Antibody recognition of a DUF982 domain

A lysine on one of the helices stands out in this site on a DUF982 domain-containing protein from the Brucella/Ochrobactrum group. The binder is an antibody Fv. All structures and outcomes here are computed, and none has been tested by experiment.

Target: MEQVHWDDAVIIEIADGITQSVRTVADAENILLSQWNRFELNSLGAAIKACLLCSHDITSTEDARLAFQRAASTSGILV

Starting design: VH: QVQLQQSGPELEKPGASVKISCKASGYTSTKYFMNWVKQSHGKSLEWIGLINTDRAKPSYNQKFRGKATLTVDKSSSTAYMDLLSLTSEDSAVYFCARDLLSETYLDYWGSGTPVTVSS VL: DIELTQSPAIMSASPGEKVTMTCSASSSVYFVHWYQQKSGTSPKRWIYDTSKLASGVPGRFSGSGSGNSYSLTISSVEAEDDATYYCQQFGRELITFGSGTKVEIK

Modelled complex:
Amino acid sequence: MEQVHWDDAVIIEIADGITQSVRTVADAENILLSQWNRFELNSLGAAIKACLLCSHDITSTEDARLAFQRAASTSGILV
Amino acid sequence: QVQLQQSGPELEKPGASVKISCKASGYTSTKYFMNWVKQSHGKSLEWIGLINTDRAKPSYNQKFRGKATLTVDKSSSTAYMDLLSLTSEDSAVYFCARDLLSETYLDYWGSGTPVTVSS
Amino acid sequence: DIELTQSPAIMSASPGEKVTMTCSASSSVYFVHWYQQKSGTSPKRWIYDTSKLASGVPGRFSGSGSGNSYSLTISSVEAEDDATYYCQQFGRELITFGSGTKVEIK
């Protein structure tokens, strides 16, 4: 688990008017696994997969970022 | 039409190695991972691992580290699995199966390659 | 490691009967997928994201569940449903398959 920050943070809404800036694969993974019911299931699975595979050096950090961003978008929480 | 064509049955002695192939056709392979699954005694399914066919980067189920090696030849769209140091416990049918990056299920499976290790 | 235990391991049914099988996870999972495998063939995707039918799957099949417990139901079984059904999860250790439920149609 690395502390690498992706340059373009993914900003999500955690409550009305309150946002969270997600900058690492580790934080994205934790959000997906612990807050899974906030996400549409298909995009949730895709994002979990991309983040976990990134942790195994199978996919890139940008692939993980894009998958997380897409999950946030399709779930209506992307800012 | 998607096809995953696997190499034919193998009969080997204990201690040998075998390399089985899975040739993919009918789709663009750069958006898919290739998985390998062991089926013992016609029942139990065990996931062996996957390989990112675009980056040639594998990930393994811990139980199969040191037993299986996954590779790919992008020019022929063929994935390979080497099984090392064969024992009778490796006798099984081995499937390749693909998934998209965006999916967590295996949507197409090869026909399977029987491997028999004589004891 | 997450283990998926399917119950029953083997069951018999007559055409027209309702059949239900379960997939129990050792820890909570987010969803399961199901595969059908007929004797001598490869598994086929059957139900995904817990409850969605793959293309071509008859409407008599349904999936449900959450957390630790998931089920596959056949509302009125037919002879062609004679097969083994496997559940699958995806998580930190990537893919795990269930132990399988063999359905025999008499």

Numbering is sequential along each chain, and residues without a chain label are the target's. Initially, that lysine, K49, forms a salt bridge with heavy-chain D99. Elsewhere, E29 pairs with light-chain R92, and D57 with heavy-chain K57. Each step is compared with the reference, the best design so far.

1. Taken together, heavy-chain D to S at position 99, heavy-chain L to I at 101 and light-chain R to N at 92 appear to disfavor predicted binding strongly. The variant cannot be placed reliably on the target. Neutral side chains cannot keep the salt bridges to K49 and E29, a likelier cause than the change at the lightly engaged heavy-chain L101.

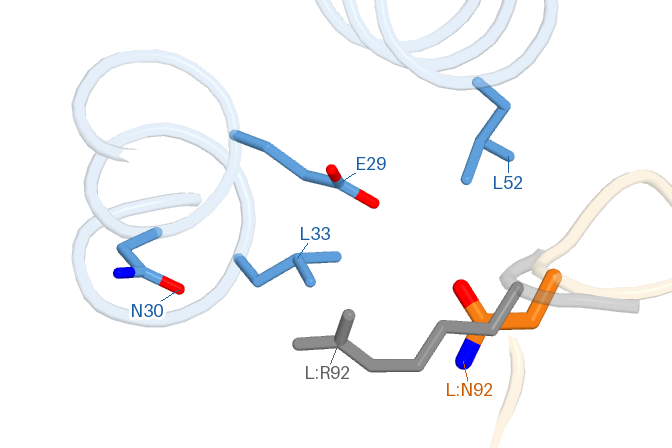
Light-chain R to N at 92 beside E29, N30 and L33, with the old side chain gray, the new orange and target residues blue. Only one of the repeated predictions is pictured each time, with dashes for its possible hydrogen bonds; the text follows the consensus of the predictions, so the two can differ.

2. Versus the reference, the variant with light-chain K to Y at position 52 and F to S at 90 is predicted to bind far worse. No dependable complex emerges. The lysine only grazes E40, whereas the phenylalanine rests against K49, so losing the ring is the more plausible explanation.

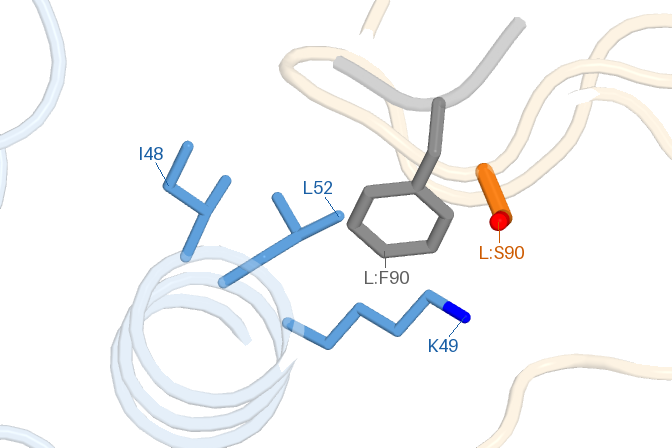
Light-chain F to S at 90, with I48, K49 and L52.

3. Given heavy-chain L to R at position 101 and T to I at 104, the binder is expected to bind much more loosely. Its position on the target becomes uncertain. Arginine may bring positive charge too near K49, or isoleucine may crowd the spot where threonine meets G45 and K49.

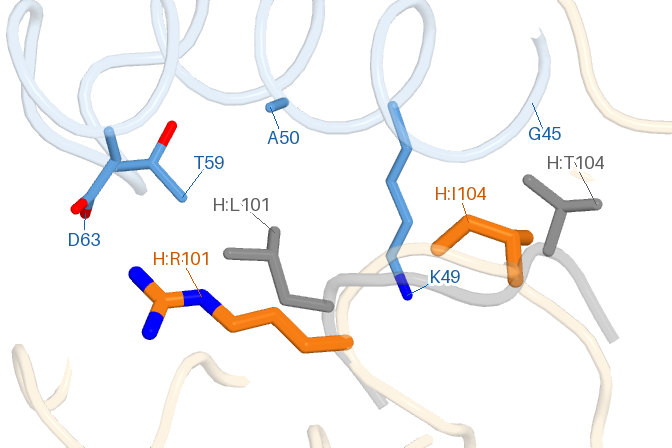
Heavy-chain L to R at 101 and T to I at 104, overlaid on the earlier pose near G45, K49 and T59.

4. With heavy-chain S to D at position 102 and light-chain Y to K at 30, the binder is predicted to hold the target more firmly. Tyrosine lies against L33, W36 and I48; lysine lies along L33 and L44 and hydrogen-bonds to the S34 backbone. The aspartate only brushes A46 and K49, though its charge may complement the latter. Light-chain K52 gains a hydrogen bond to N42, while heavy-chain R55 and E103 lose bonds. This variant becomes the reference.

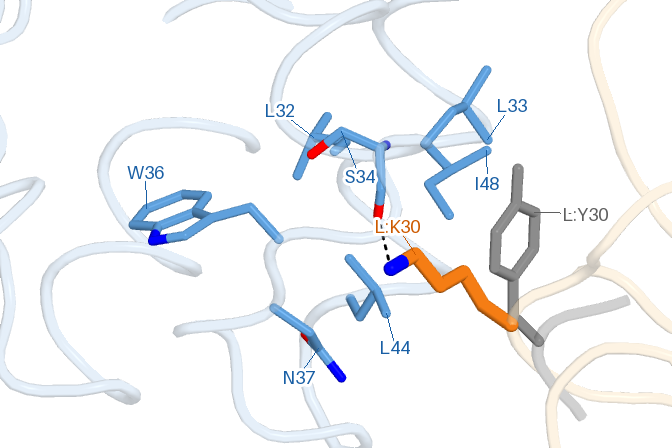
Light-chain Y to K at 30, with L33, S34, W36 and L44.

5. The binder bearing heavy-chain F to W at position 33, heavy-chain E to H at 103 and light-chain K to D at 30 is modelled to stick far worse than the reference. It finds no convincing placement. Aspartate cannot donate the lysine's hydrogen bond to S34, tryptophan may crowd L53 and I58, and histidine removes negative charge near K49. Any could contribute.

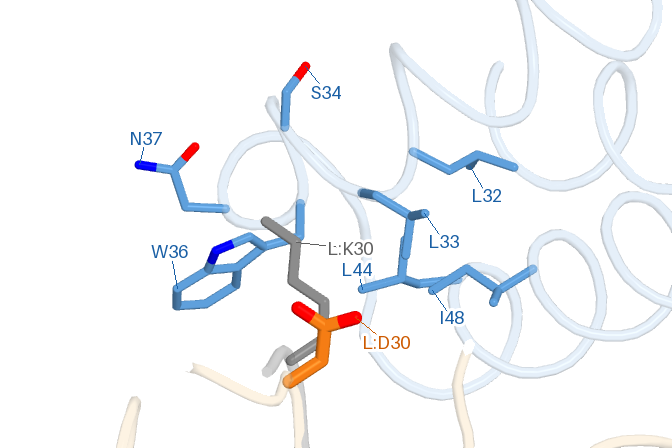
Light-chain K to D at 30, with L33, S34 and L44.

6. Heavy-chain L to Y at position 50 and light-chain L to V at 94 render the binder much less potent in predicted binding. Again the complex is poorly defined. The former leucine meets I58 and the latter L53 and H56, so tyrosine may be too bulky or valine too short.

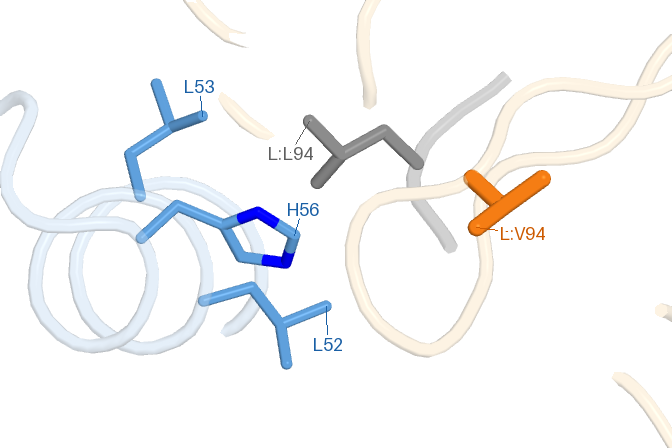
Light-chain L to V at 94, overlaid on the earlier pose beside L52, L53 and H56.

7. In combination, heavy-chain K to E at position 57 and D to S at 102 appear to weaken predicted binding greatly. Glutamate touches I58 but forfeits the salt bridge to D57, which it probably repels. Serine no longer reaches K49, and light-chain K30 loses its bond to S34.

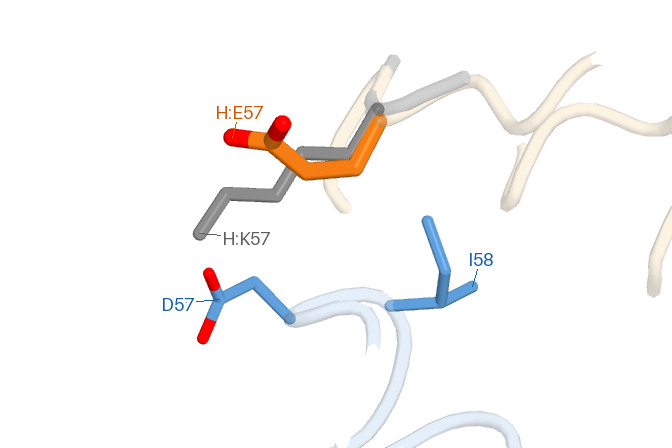
Heavy-chain K to E at 57, with D57 and I58.

8. Against the reference, the variant with heavy-chain L to A at position 100 and light-chain K to Y at 30 is computed to bind worse. Alanine keeps the hydrogen bond to K49, which comes from the binder's backbone. Tyrosine returns to W36 and bonds to the backbone of L33 instead of S34, giving up L44. This suggests, without isolating it, that lysine suits the position better.

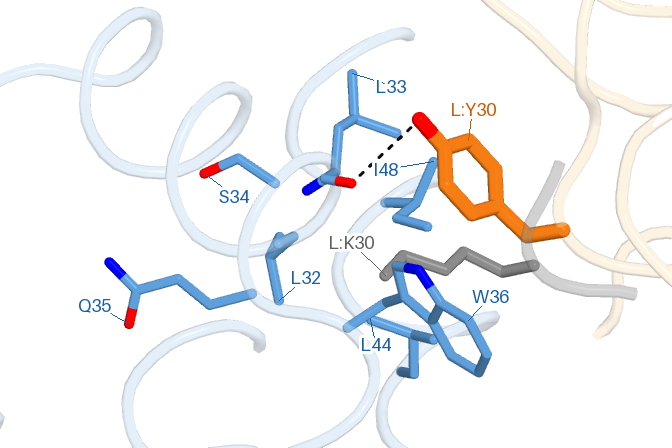
Light-chain K to Y at 30, with L33, S34, W36 and L44.

9. Carrying heavy-chain L to A at position 100 and light-chain I to Y at 95, the binder is expected to bind more tightly. The backbone bond from heavy-chain 100 to K49 again survives. Isoleucine makes no lasting contact and tyrosine only grazes K49, so the contacts hardly explain the gain. Both replacements enter the reference.

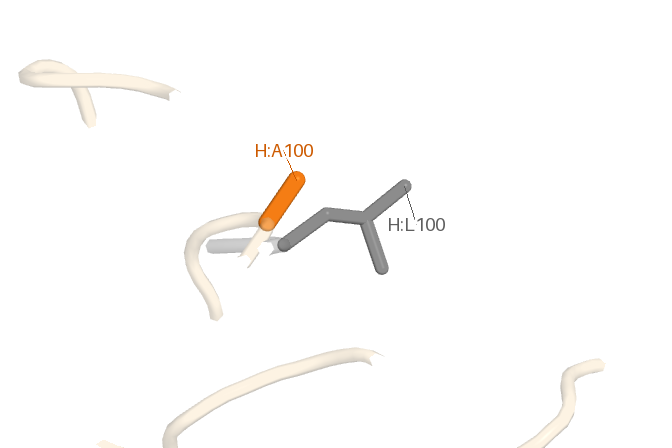
Heavy-chain L to A at 100, with no target residue near enough to draw.

10. With heavy-chain S to R at position 59 and light-chain R to N at 92, the binder is predicted to hold the target far less firmly. The new arginine keeps the I58 contact and adds a hydrogen bond to H56. The departing arginine, however, pairs with E29, bonds to N30 and H56, and leans on L33; asparagine merely brushes L33 and L52. That loss probably dominates.

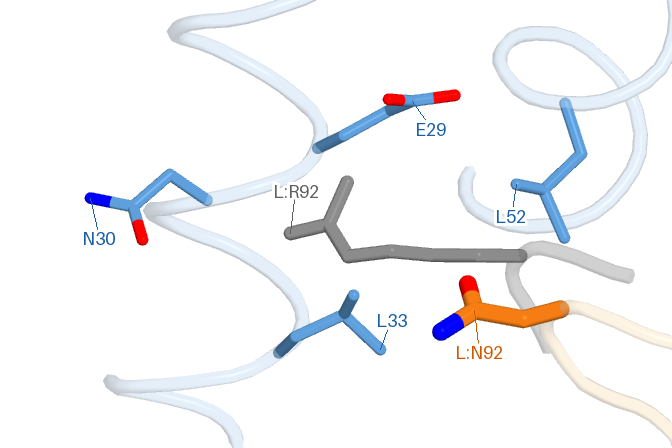
Light-chain R to N at 92, with E29, N30, L33 and L52.

11. The binder bearing heavy-chain L to T at position 50, heavy-chain S to D at 59 and light-chain S to Y at 28 is modelled to stick about as well as the reference. Threonine gives up I58, aspartate bonds to H56, and tyrosine settles against S34 and Q35. Gains and losses may cancel, and the reference stands.

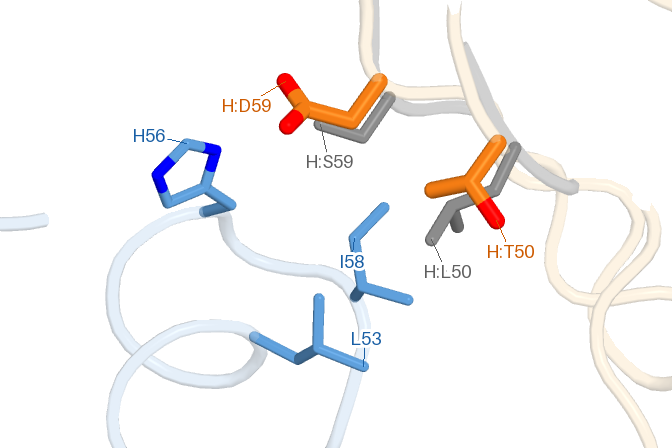
Heavy-chain S to D at 59 and L to T at 50, with L53, H56 and I58.

12. Heavy-chain K to D at position 31, F to L at 33 and D to E at 54 render the binder more potent in predicted binding. Leucine retains L53 but relinquishes the ring's contacts with K49 and I58. The other two positions make no persistent contact before or after. Light-chain Y95 now hydrogen-bonds to K49, perhaps using the freed space, and light-chain S28 bonds to Q35. All three replacements are carried forward.

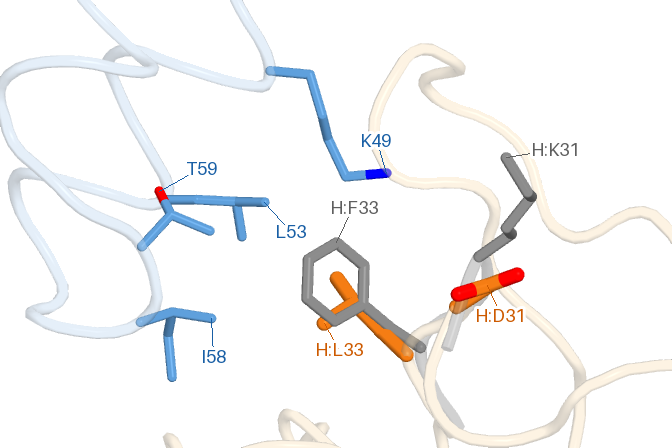
Heavy-chain F to L at 33 and K to D at 31, with K49, L53 and I58.

13. Taken as a pair, heavy-chain D to T at position 99 and light-chain S to A at 28 appear to disfavor predicted binding heavily. Threonine reduces the K49 salt bridge to a hydrogen bond, and alanine lacks the hydroxyl that bonds to Q35. As in step 1, charge at heavy-chain 99 seems important, though neither step isolates it.

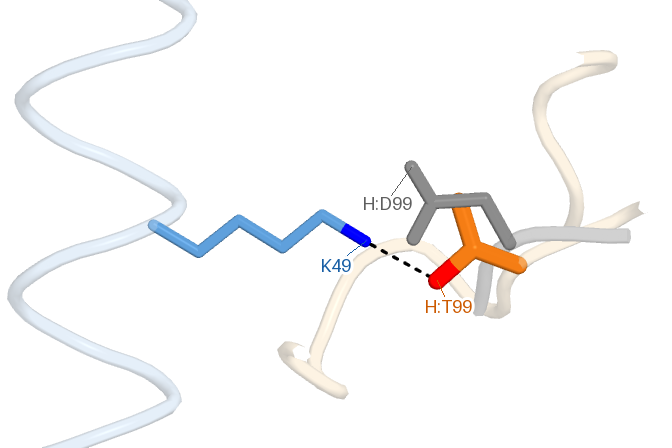
Heavy-chain D to T at 99, with K49.

14. Relative to the reference, the variant with light-chain F to A at position 31 and R to N at 92 is computed to bind far worse. Phenylalanine covers the nonpolar helical patch of L41, L44, G45 and I48, which alanine fails to reach. Asparagine retains only its backbone bond to H56. Either loss could be costly.

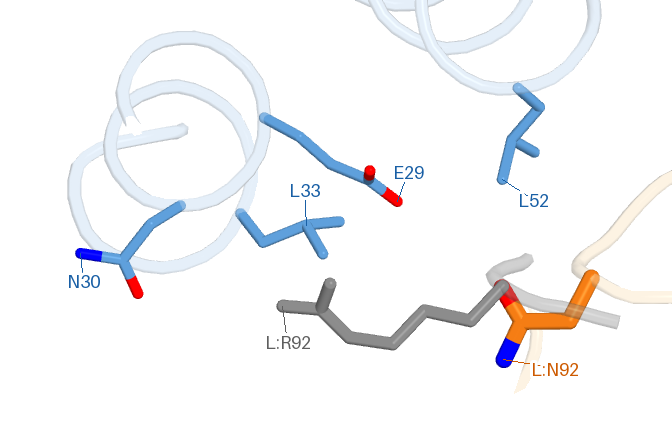
Light-chain R to N at 92, with E29, N30 and L33.

15. Given heavy-chain R to E at position 55, heavy-chain S to Q at 59 and light-chain E to L at 93, the binder is expected to bind much more loosely. Glutamate cannot donate arginine's hydrogen bond to the I58 backbone, a possible cause. Glutamine preserves serine's contacts with H56 and I58, while leucine loses a faint touch on H56. The light-chain bonds to S34 and Q35 also disappear.

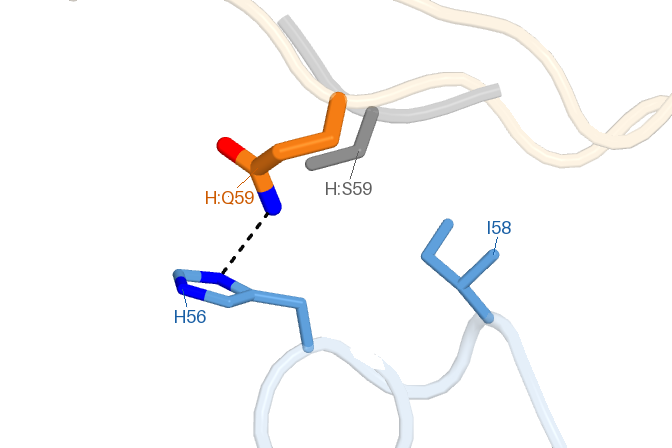
Heavy-chain S to Q at 59, with H56 and I58.

16. With heavy-chain L to V at position 33 and light-chain D to S at 49, the binder is predicted to hold the target about as firmly. Valine leaves L53 and just skims I58, but light-chain L94 takes up L53, perhaps compensating. Serine, like aspartate, scarcely meets L41 and N42. The reference is unchanged.

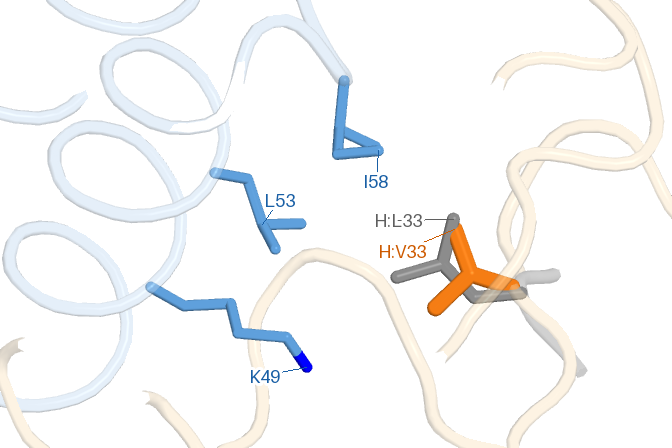
Heavy-chain L to V at 33, with K49, L53 and I58.

The best design is that of step 12, which also carries the replacements of steps 4 and 9. It has a confidently modelled interface and is predicted to bind far better than the start.

Final design: VH: QVQLQQSGPELEKPGASVKISCKASGYTSTDYLMNWVKQSHGKSLEWIGLINTERAKPSYNQKFRGKATLTVDKSSSTAYMDLLSLTSEDSAVYFCARDALDETYLDYWGSGTPVTVSS VL: DIELTQSPAIMSASPGEKVTMTCSASSSVKFVHWYQQKSGTSPKRWIYDTSKLASGVPGRFSGSGSGNSYSLTISSVEAEDDATYYCQQFGRELYTFGSGTKVEIK

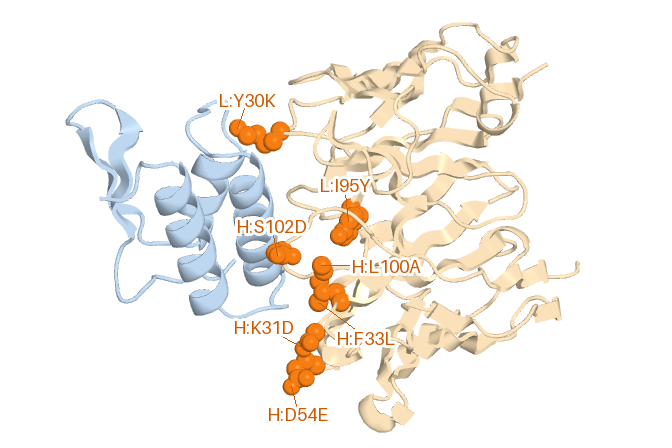
The final complex, with the target pale blue, the binder pale orange and side chains that differ from the start as orange spheres.

Because every step combines replacements, individual preferences remain inferences. The predictions favor surrounding K49 with aspartate at heavy-chain 99, backbone acceptors at heavy-chain 100 and 103, and tyrosine at light-chain 95. They favor arginine at light-chain 92 for E29, lysine at heavy-chain 57 for D57, and long donors for the loop backbone: lysine at light-chain 30 and arginine at heavy-chain 55. The helices suit aromatic rings at light-chain 31 and 90, while a modest aliphatic side chain suffices at heavy-chain 33. The changes to avoid are neutralizing or reversing the salt-bridge partners, shrinking those rings, making the donors acidic, and possibly adding bulk beside L53 and I58.